User: What surface of the bacterial co-chaperonin GroES does this 88-residue minibinder cover?

Target: MANKVNVTPLHDRVIVKPAAAEEKTAGGIIIPDTAKEKPQRGVVVAAGPGKKDEPVTVKEGDTVLYGKYAGTEISIEGNDYLIMRESDILAIV

Starting binder: MTAEELFKATKAALRARKVDELRDGIKKLEALAEKVDDKDSAEEMRDAIDVLRKIADTGDFSKSTVNQGKIALAILQEVYEELERRAQ

The two are predicted to dock like this:
Amino acid sequence: MANKVNVTPLHDRVIVKPAAAEEKTAGGIIIPDTAKEKPQRGVVVAAGPGKKDEPVTVKEGDTVLYGKYAGTEISIEGNDYLIMRESDILAIV
Amino acid sequence: MTAEELFKATKAALRARKVDELRDGIKKLEALAEKVDDKDSAEEMRDAIDVLRKIADTGDFSKSTVNQGKIALAILQEVYEELERRAQ
Repeated sequence: MANKVNVTPLHDRVIVKPAAAEEKTAGGIIIPDTAKEKPQRGVVVAAGPGKKDEPVTVKEGDTVLYGKYAGTEISIEGNDYLIMRESDILAIV
Repeated sequence: MTAEELFKATKAALRARKVDELRDGIKKLEALAEKVDDKDSAEEMRDAIDVLRKIADTGDFSKSTVNQGKIALAILQEVYEELERRAQ
């Protein structure tokens, strides 16, 4: 998806666009009602430069899985995103 | 005022392009950052505050610059709230 916002997060922070509710099922896996935490899915829309010569490994356009409580909600130009640390990302899918 | 009220007021000043109110928020945010003992958290807070300070100093409230400032405030708030959770 084209994102008209051109921002660069600081350090190892990453901005993720959460998938729509139906698309938040991680990899098509339906977790039984006994699961405490469900992974969430979203698309990276911006990634910071990293820390101390350690660049961030995720890139704009990547689809990622992250924990349900990862990140902080932010609204940019009327769209809702999450900003999180790269370490909050569980996988690139 | 509470830290939550400080973040809200600073964000409102940024969106309203009110330089004096933004500088007030920055000053208070600097005071919060000075009390942080964790070196990495303090560095993140200072770098985020520097983004806001540049906006106030240059008067550049272009859409992309305001968006960058909003991200900086979100980072500041997240770092501060994490530190408060640890202190409890």

Reply: It covers several strands and their neighbouring loops. Binder helix 4 lies across a hydrophobic patch of target Val7, Leu10, Ile15, Ile74, Ile76 and Ile83. Beside it, acidic side chains from helices 3 and 4 meet target His11, Arg13 and Arg85. All structures and binding outcomes here are computed, not measured.

User: Call the best design so far the template, beginning with this one. What does the binder substitution p.Lys35Gly do?

Reply: Predicted binding is essentially unchanged. Position 35 lies in helix 2, where neither lysine nor glycine keeps a contact with GroES. The template stays.

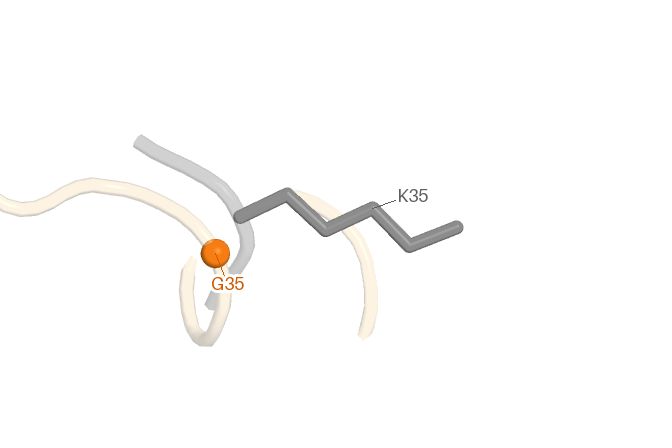
Close-up of p.Lys35Gly, with the old side chain gray and the new orange; target residues, blue in such views, are too distant to appear. These views use one predicted model apiece and draw its polar contacts as dashes; only those that persist from model to model count as bonds in the text.

User: What about p.Gln68Ala?

Reply: This mutant is a poorer predicted binder. In helix 4, Gln68 rests against target Val7 and hydrogen-bonds to the backbone of target Thr8. The mutant cannot be placed reliably, but alanine's side chain is short and cannot make that bond, which plausibly explains the loss.

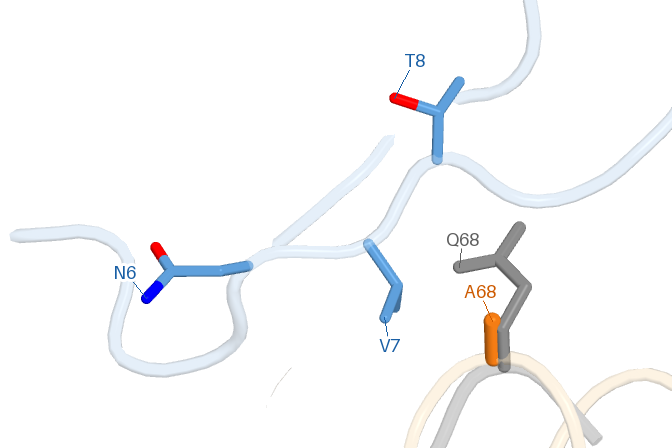
The p.Gln68Ala site with target Asn6, Val7 and Thr8.

User: How does p.Glu44His fare?

Reply: It is a comparable predicted binder and is not kept. Glu44, in helix 3, touches target His11 and forms salt bridges with target Arg13 and Arg85, although target Asp12 puts a like charge nearby. Histidine keeps the His11 contact and hydrogen-bonds to Arg13, while Arg85 switches from binder Glu82 to Glu78. Reduced repulsion may offset the lost bridges.

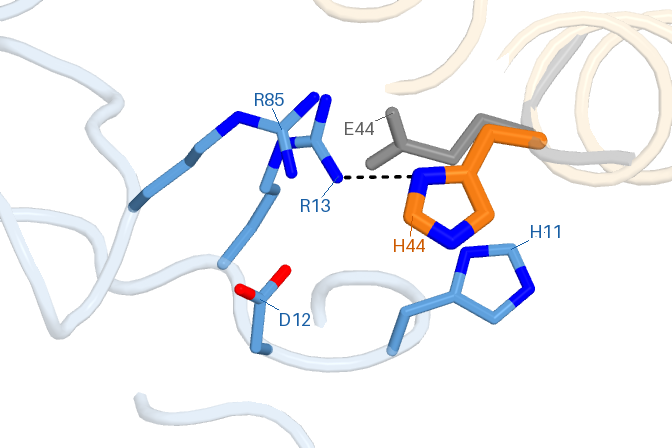
Target His11, Asp12, Arg13 and Arg85 around p.Glu44His.

User: And p.Asn67Gln + p.Lys70Tyr?

Reply: The pair makes a poorer predicted binder. In helix 4, Asn67 contacts target Ile76 and hydrogen-bonds to target Glu77, while Lys70 bonds to the backbone of target Ser75. Bulkier replacements may fit this strand badly, but the mutant's placement is uncertain and neither substitution can be singled out.

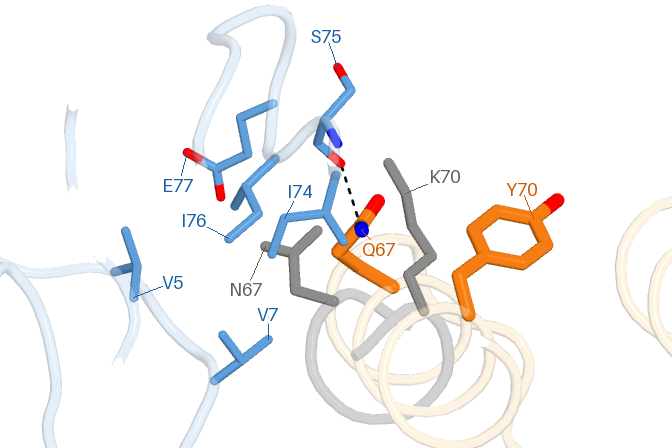
View of p.Asn67Gln + p.Lys70Tyr with target Ile74, Ser75, Ile76 and Glu77.

User: What happens with p.Ala48Ser + p.Lys63Gln?

Reply: Predicted binding stays level, so the template stands. Serine, like alanine, only grazes target Leu10 from helix 3, and glutamine preserves lysine's contact with target Glu77 from helix 4. Binder Ile75 loses its contact with Leu10 at no evident net cost.

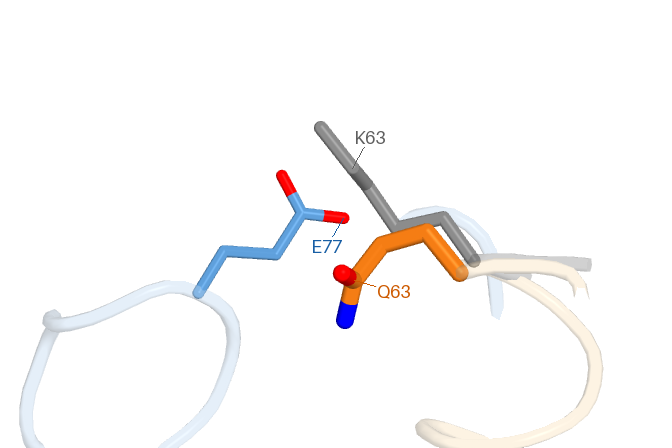
The p.Lys63Gln substitution beside target Glu77.

User: What of p.Gln68Arg + p.Ala74Gln?

Reply: This is a poorer predicted binder. Arginine still lies against target Val7 but lacks the bond to the target Thr8 backbone. Gln74, also in helix 4, skims target Ile74 and Ile83 as alanine does, and now target Thr72, which gains a hydrogen bond from binder Glu78. The missing backbone bond is a likely cause, consistent with alanine at 68.

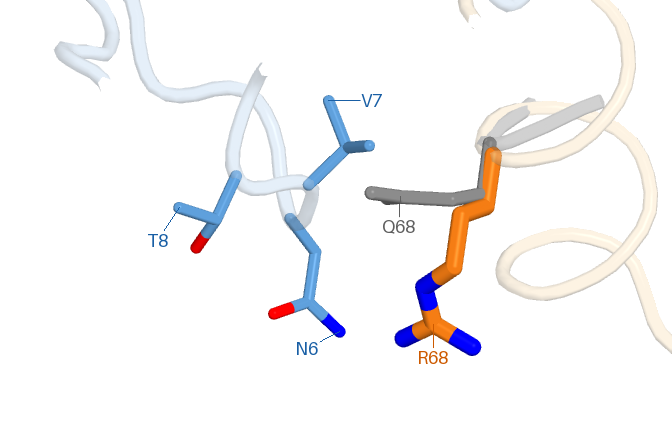
Target Asn6, Val7 and Thr8 near p.Gln68Arg.

User: How about p.Glu44Arg + p.Glu78Ser?

Reply: The result is a far poorer predicted binder, with no dependable bound arrangement. Both binder glutamates, at 44 and at 78 in helix 4, pair with target Arg13. The mutant removes both and puts a positive charge near target Arg13 and Arg85, probably turning attraction into repulsion.

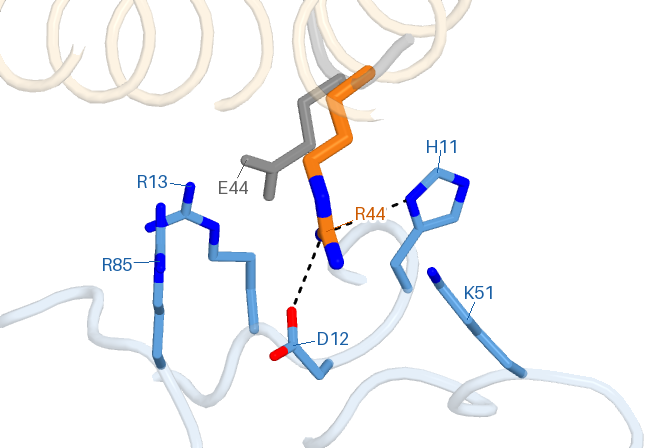
The p.Glu44Arg site with target His11, Asp12, Arg13, Lys51 and Arg85.

User: What does p.Glu44Gln + p.Asp47Leu + p.Lys70Leu + p.Ile75Lys give?

Reply: It gives a much poorer predicted binder, whose position on GroES is unresolved. The substitutions remove Glu44's charge and the groups through which Asp47, in helix 3, bonds to target His11 and Lys70 to the target Ser75 backbone. Ile75, in helix 4, nestles against target Leu10, Arg13 and Ile83, where the arginine could repel lysine. Any of these may contribute.

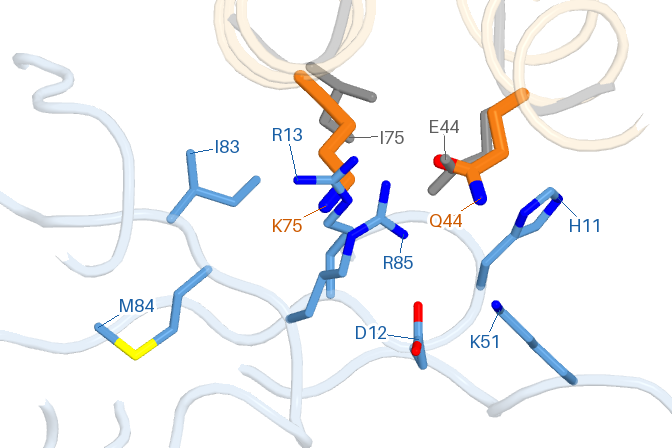
Overlay of p.Ile75Lys + p.Glu44Gln on the template's pose, with target His11, Arg13, Ile83 and Arg85.

User: And p.Glu44Ser + p.Asn67Phe + p.Gln68Asn + p.Ile75Leu?

Reply: This too is a far poorer predicted binder. Serine cannot form Glu44's salt bridges, phenylalanine cannot hydrogen-bond to target Glu77, asparagine may fall short of target Thr8, and leucine changes the shape facing target Leu10 and Ile83. Without a trustworthy model of the complex, these explanations remain inferences.

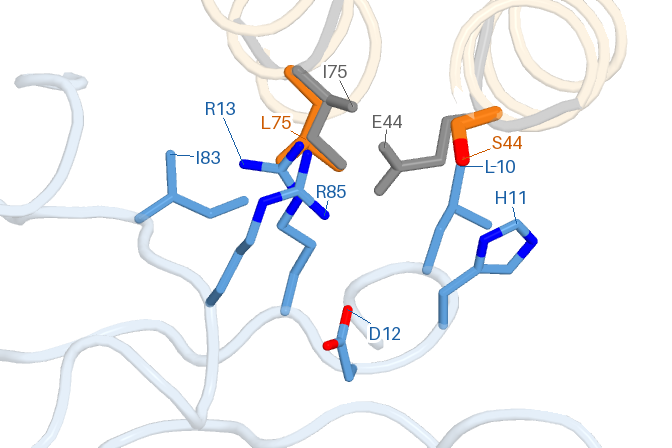
Target Leu10, His11, Arg13 and Ile83 with p.Ile75Leu + p.Glu44Ser laid onto the template's pose.

User: What does p.Glu78Gln do?

Reply: It yields a better predicted binder, which becomes the template. The salt bridge to target Arg13 gives way to hydrogen bonds with target Arg13, Thr72 and the Ile83 backbone, plus packing against Thr72. An amide both donates and accepts hydrogen bonds, which probably suits this site better than a carboxylate that only accepts. Elsewhere, binder Glu44 gains a bridge to target Lys51, and binder Ile71 loses contact with target Ile76.

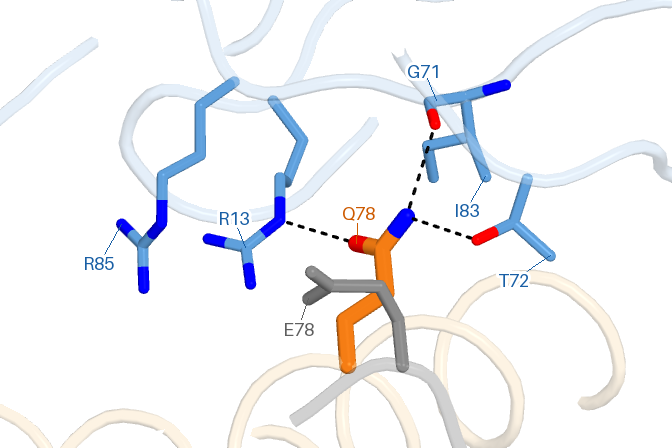
The p.Glu78Gln site among target Arg13, Thr72, Ile83 and Arg85.

User: On that template, what about p.Ser64Gln + p.Ile75Glu?

Reply: The mutant is a better predicted binder, and both substitutions carry forward. In helix 4, Ser64 hardly reaches target Asn6, whereas glutamine lies against it and bonds to its backbone. Glu75 keeps isoleucine's contacts with target Leu10, Arg13 and Ile83, bonds to the Leu10 backbone, and engages Arg13 through its own backbone. Binder Ile71 also gains contact with target Pro9. The added hydrogen bonds probably help, though the credit cannot be divided.

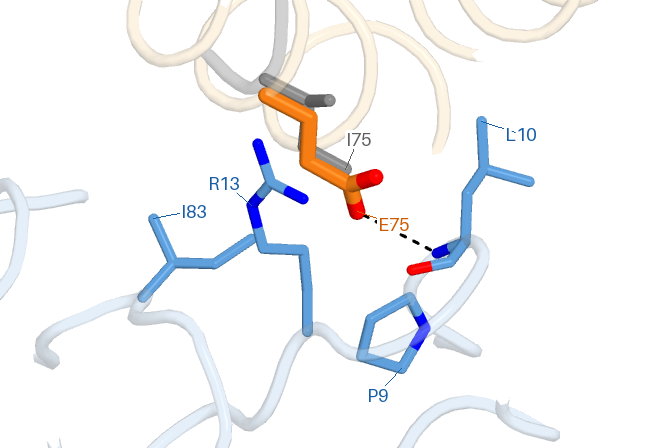
Target Pro9, Leu10, Arg13 and Ile83 around p.Ile75Glu.

User: How does p.Gln78Ser compare?

Reply: It is a far poorer predicted binder. Serine only brushes target Arg13 and Thr72, apparently too short for glutamine's hydrogen bonds. The bond from binder Glu75's backbone to Arg13 also disappears.

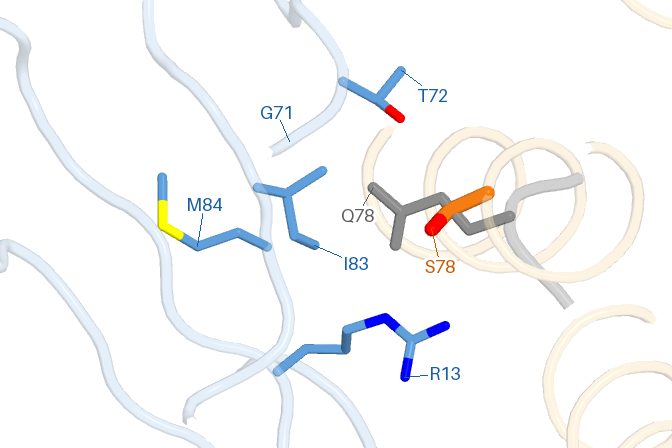
View of p.Gln78Ser with target Arg13, Thr72 and Ile83.

User: And p.Glu75Phe + p.Val79Met?

Reply: Together they make a poorer predicted binder. Phenylalanine touches target Leu10, His11 and Arg13 but loses Glu75's hydrogen bonds and its contact with target Ile83. Met79 in helix 4, like valine, scarcely meets target Arg13 and Arg85. Binder Glu44 also loses its bridges to both arginines, so the added bulk may disturb the surrounding polar network.

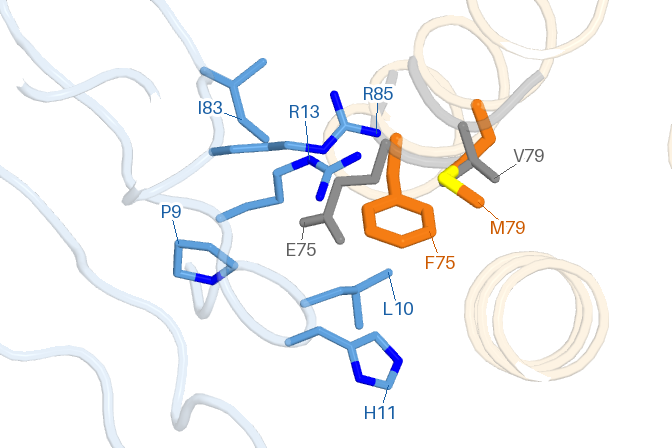
The p.Glu75Phe + p.Val79Met sites with target Leu10, His11, Arg13, Ile83 and Arg85.

User: What comes of p.Glu43Thr + p.Glu44Ser + p.Ala48Phe + p.Ala74Trp?

Reply: A far poorer predicted binder results, with no reliable placement. Glu43, in helix 3, has no lasting contact in this template, but Glu44 pairs with target Arg13, Lys51 and Arg85. Ala48 lightly touches target Leu10, and Ala74 target Ile74 and Ile83. Lost salt bridges and crowding by aromatic rings are both plausible causes.

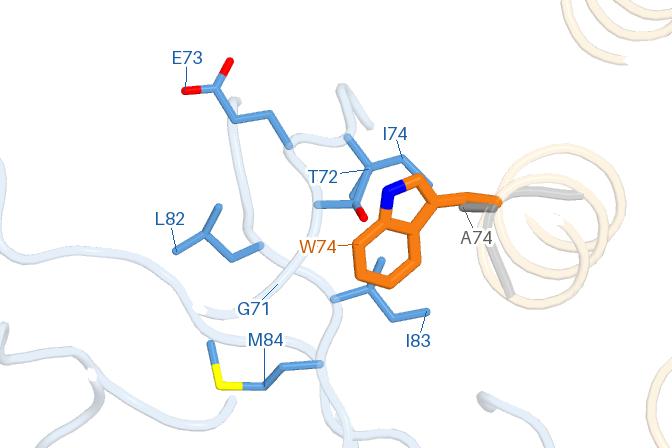
Overlay of p.Ala74Trp on the template's pose, with target Thr72, Ile74 and Ile83.

User: What about p.Gln78Lys?

Reply: Lysine makes this a much poorer predicted binder. It has only glancing contact with target Gly71 and Thr72, and glutamine's hydrogen bonds vanish, as does binder Glu75's backbone bond to target Arg13. That arginine probably repels the new positive charge.

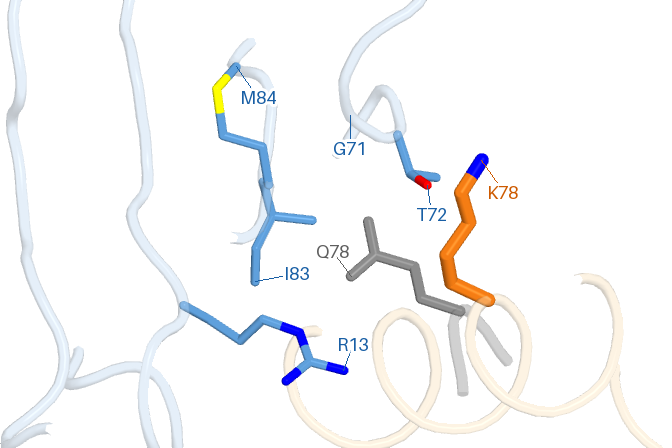
Target Arg13, Gly71, Thr72 and Ile83 near p.Gln78Lys.

User: And p.Gln78Asn?

Reply: This mutant is a poorer predicted binder. The shorter amide still bonds to target Arg13 and Thr72, perhaps why it costs less than serine or lysine, but loses the packing against Thr72 and the bond to the target Ile83 backbone. Binder Glu75 gains a bond to target His11 while losing its Ile83 contact and its backbone bond to Arg13.

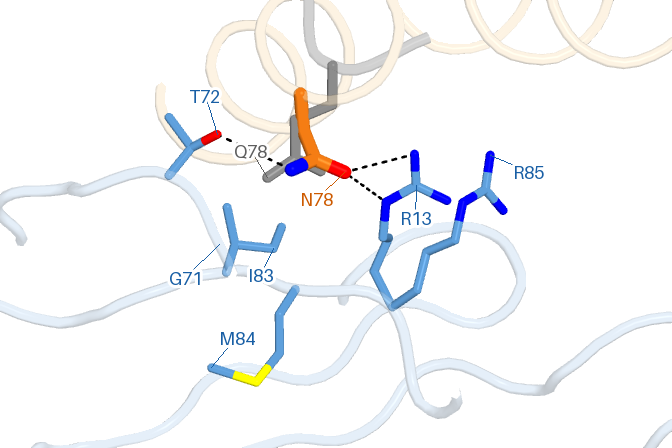
The p.Gln78Asn site with target Arg13, Thr72 and Ile83.

User: How does p.Glu44Asp + p.Ala48Tyr + p.Gln64Leu + p.Glu75Met fare?

Reply: It is a far poorer predicted binder, and its bound geometry is uncertain. Leucine and methionine cannot reproduce the side-chain bonds to the backbones of target Asn6 and Leu10. Aspartate shortens the reach toward the target's positive residues, and tyrosine may crowd Leu10. Their separate effects are unknown.

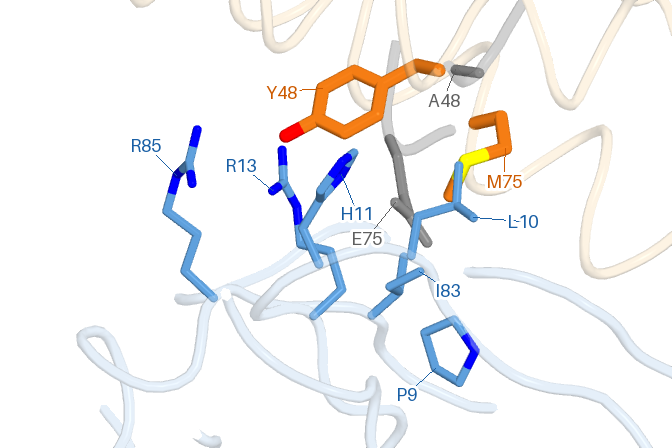
Target Pro9, Leu10, His11 and Arg13 with p.Glu75Met + p.Ala48Tyr laid onto the template's pose.

User: What does p.Lys63Gln + p.Ile71Val + p.Ala74Thr + p.Gln77Met give?

Reply: It gives a better predicted binder, and all four helix 4 substitutions join the template. Gln63 still meets target Glu77, and Val71 keeps isoleucine's contacts with target Val7, Pro9, Ile15 and Ile74. Thr74 settles against target Thr72 and Ile83, where alanine makes only marginal contact. Met77 grazes Thr72, whereas glutamine has no stable partner. Threonine may help by filling a small gap, but no mutant isolates it.

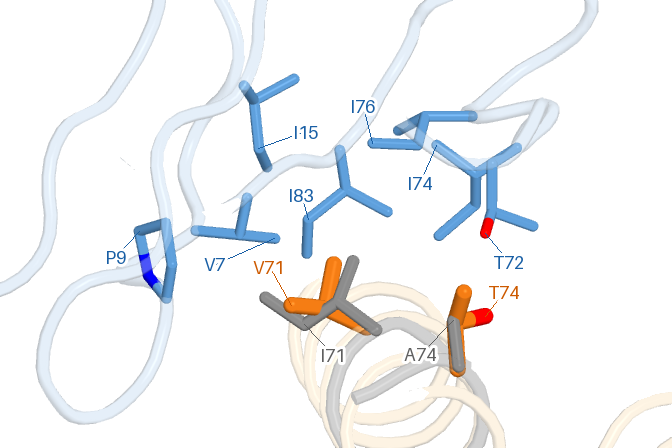
View of p.Ile71Val + p.Ala74Thr with target Val7, Pro9, Ile15, Thr72, Ile74 and Ile83.

User: What about p.Ile26Val?

Reply: It is an equivalent predicted binder, so the template stays. Neither side chain at this helix 2 position maintains contact with GroES.

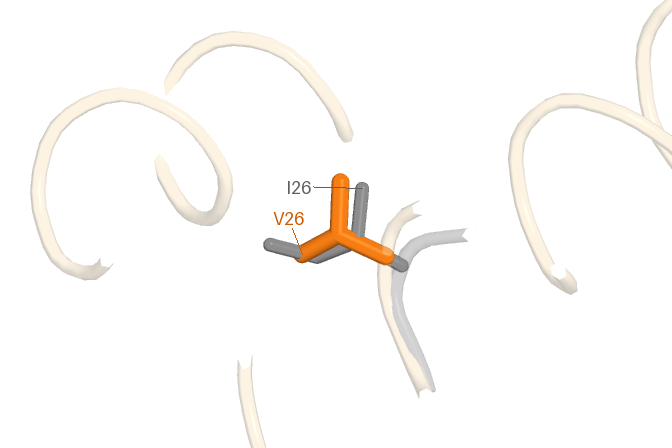
The p.Ile26Val site, with no target residue near enough to draw.

User: Which design is best overall?

Reply: It carries p.Lys63Gln + p.Ser64Gln + p.Ile71Val + p.Ala74Thr + p.Ile75Glu + p.Gln77Met + p.Glu78Gln. It is a far better predicted binder than the start, with a confidently modelled interface.

Its sequence: MTAEELFKATKAALRARKVDELRDGIKKLEALAEKVDDKDSAEEMRDAIDVLRKIADTGDFSQQTVNQGKVALTELMQVYEELERRAQ

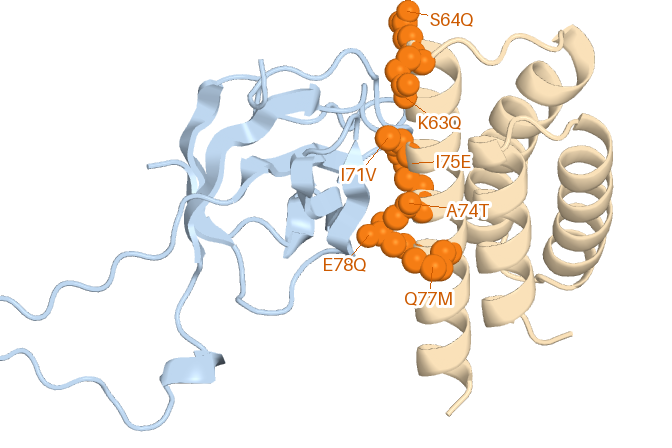
The whole final complex, with the target pale blue, the binder pale orange and side chains that differ from the start as orange spheres.

User: What does this target want from a binder?

Reply: The predictions favor a helix that covers the hydrophobic patch and hydrogen-bonds to the target backbone around it. The clearest preference is glutamine at binder position 78, an amide long enough to link target Arg13, Thr72 and Ile83. Glutamate and asparagine do less well there, and serine and lysine far less well.

They also favor binder Gln68, which reaches the target Thr8 backbone. Support for the rest of helix 4 comes from combined substitutions: Gln64 beside target Asn6, polar Asn67 and Lys70 along target Ser75 to Glu77, a branched hydrophobic residue at 71, compact Thr74, and Glu75 bonding to the target Leu10 backbone.

On helix 3, the best model places Asp47 against target His11, Val51 against target Leu10, and Glu44 among the target's positive residues, though histidine at 44 is tolerated in the starting design. The predictions argue against positive charges near target Arg13 and Arg85, against removing side chains that bond to the target backbone, and, less certainly, against large aromatic rings at binder positions 48, 67, 70, 74 and 75.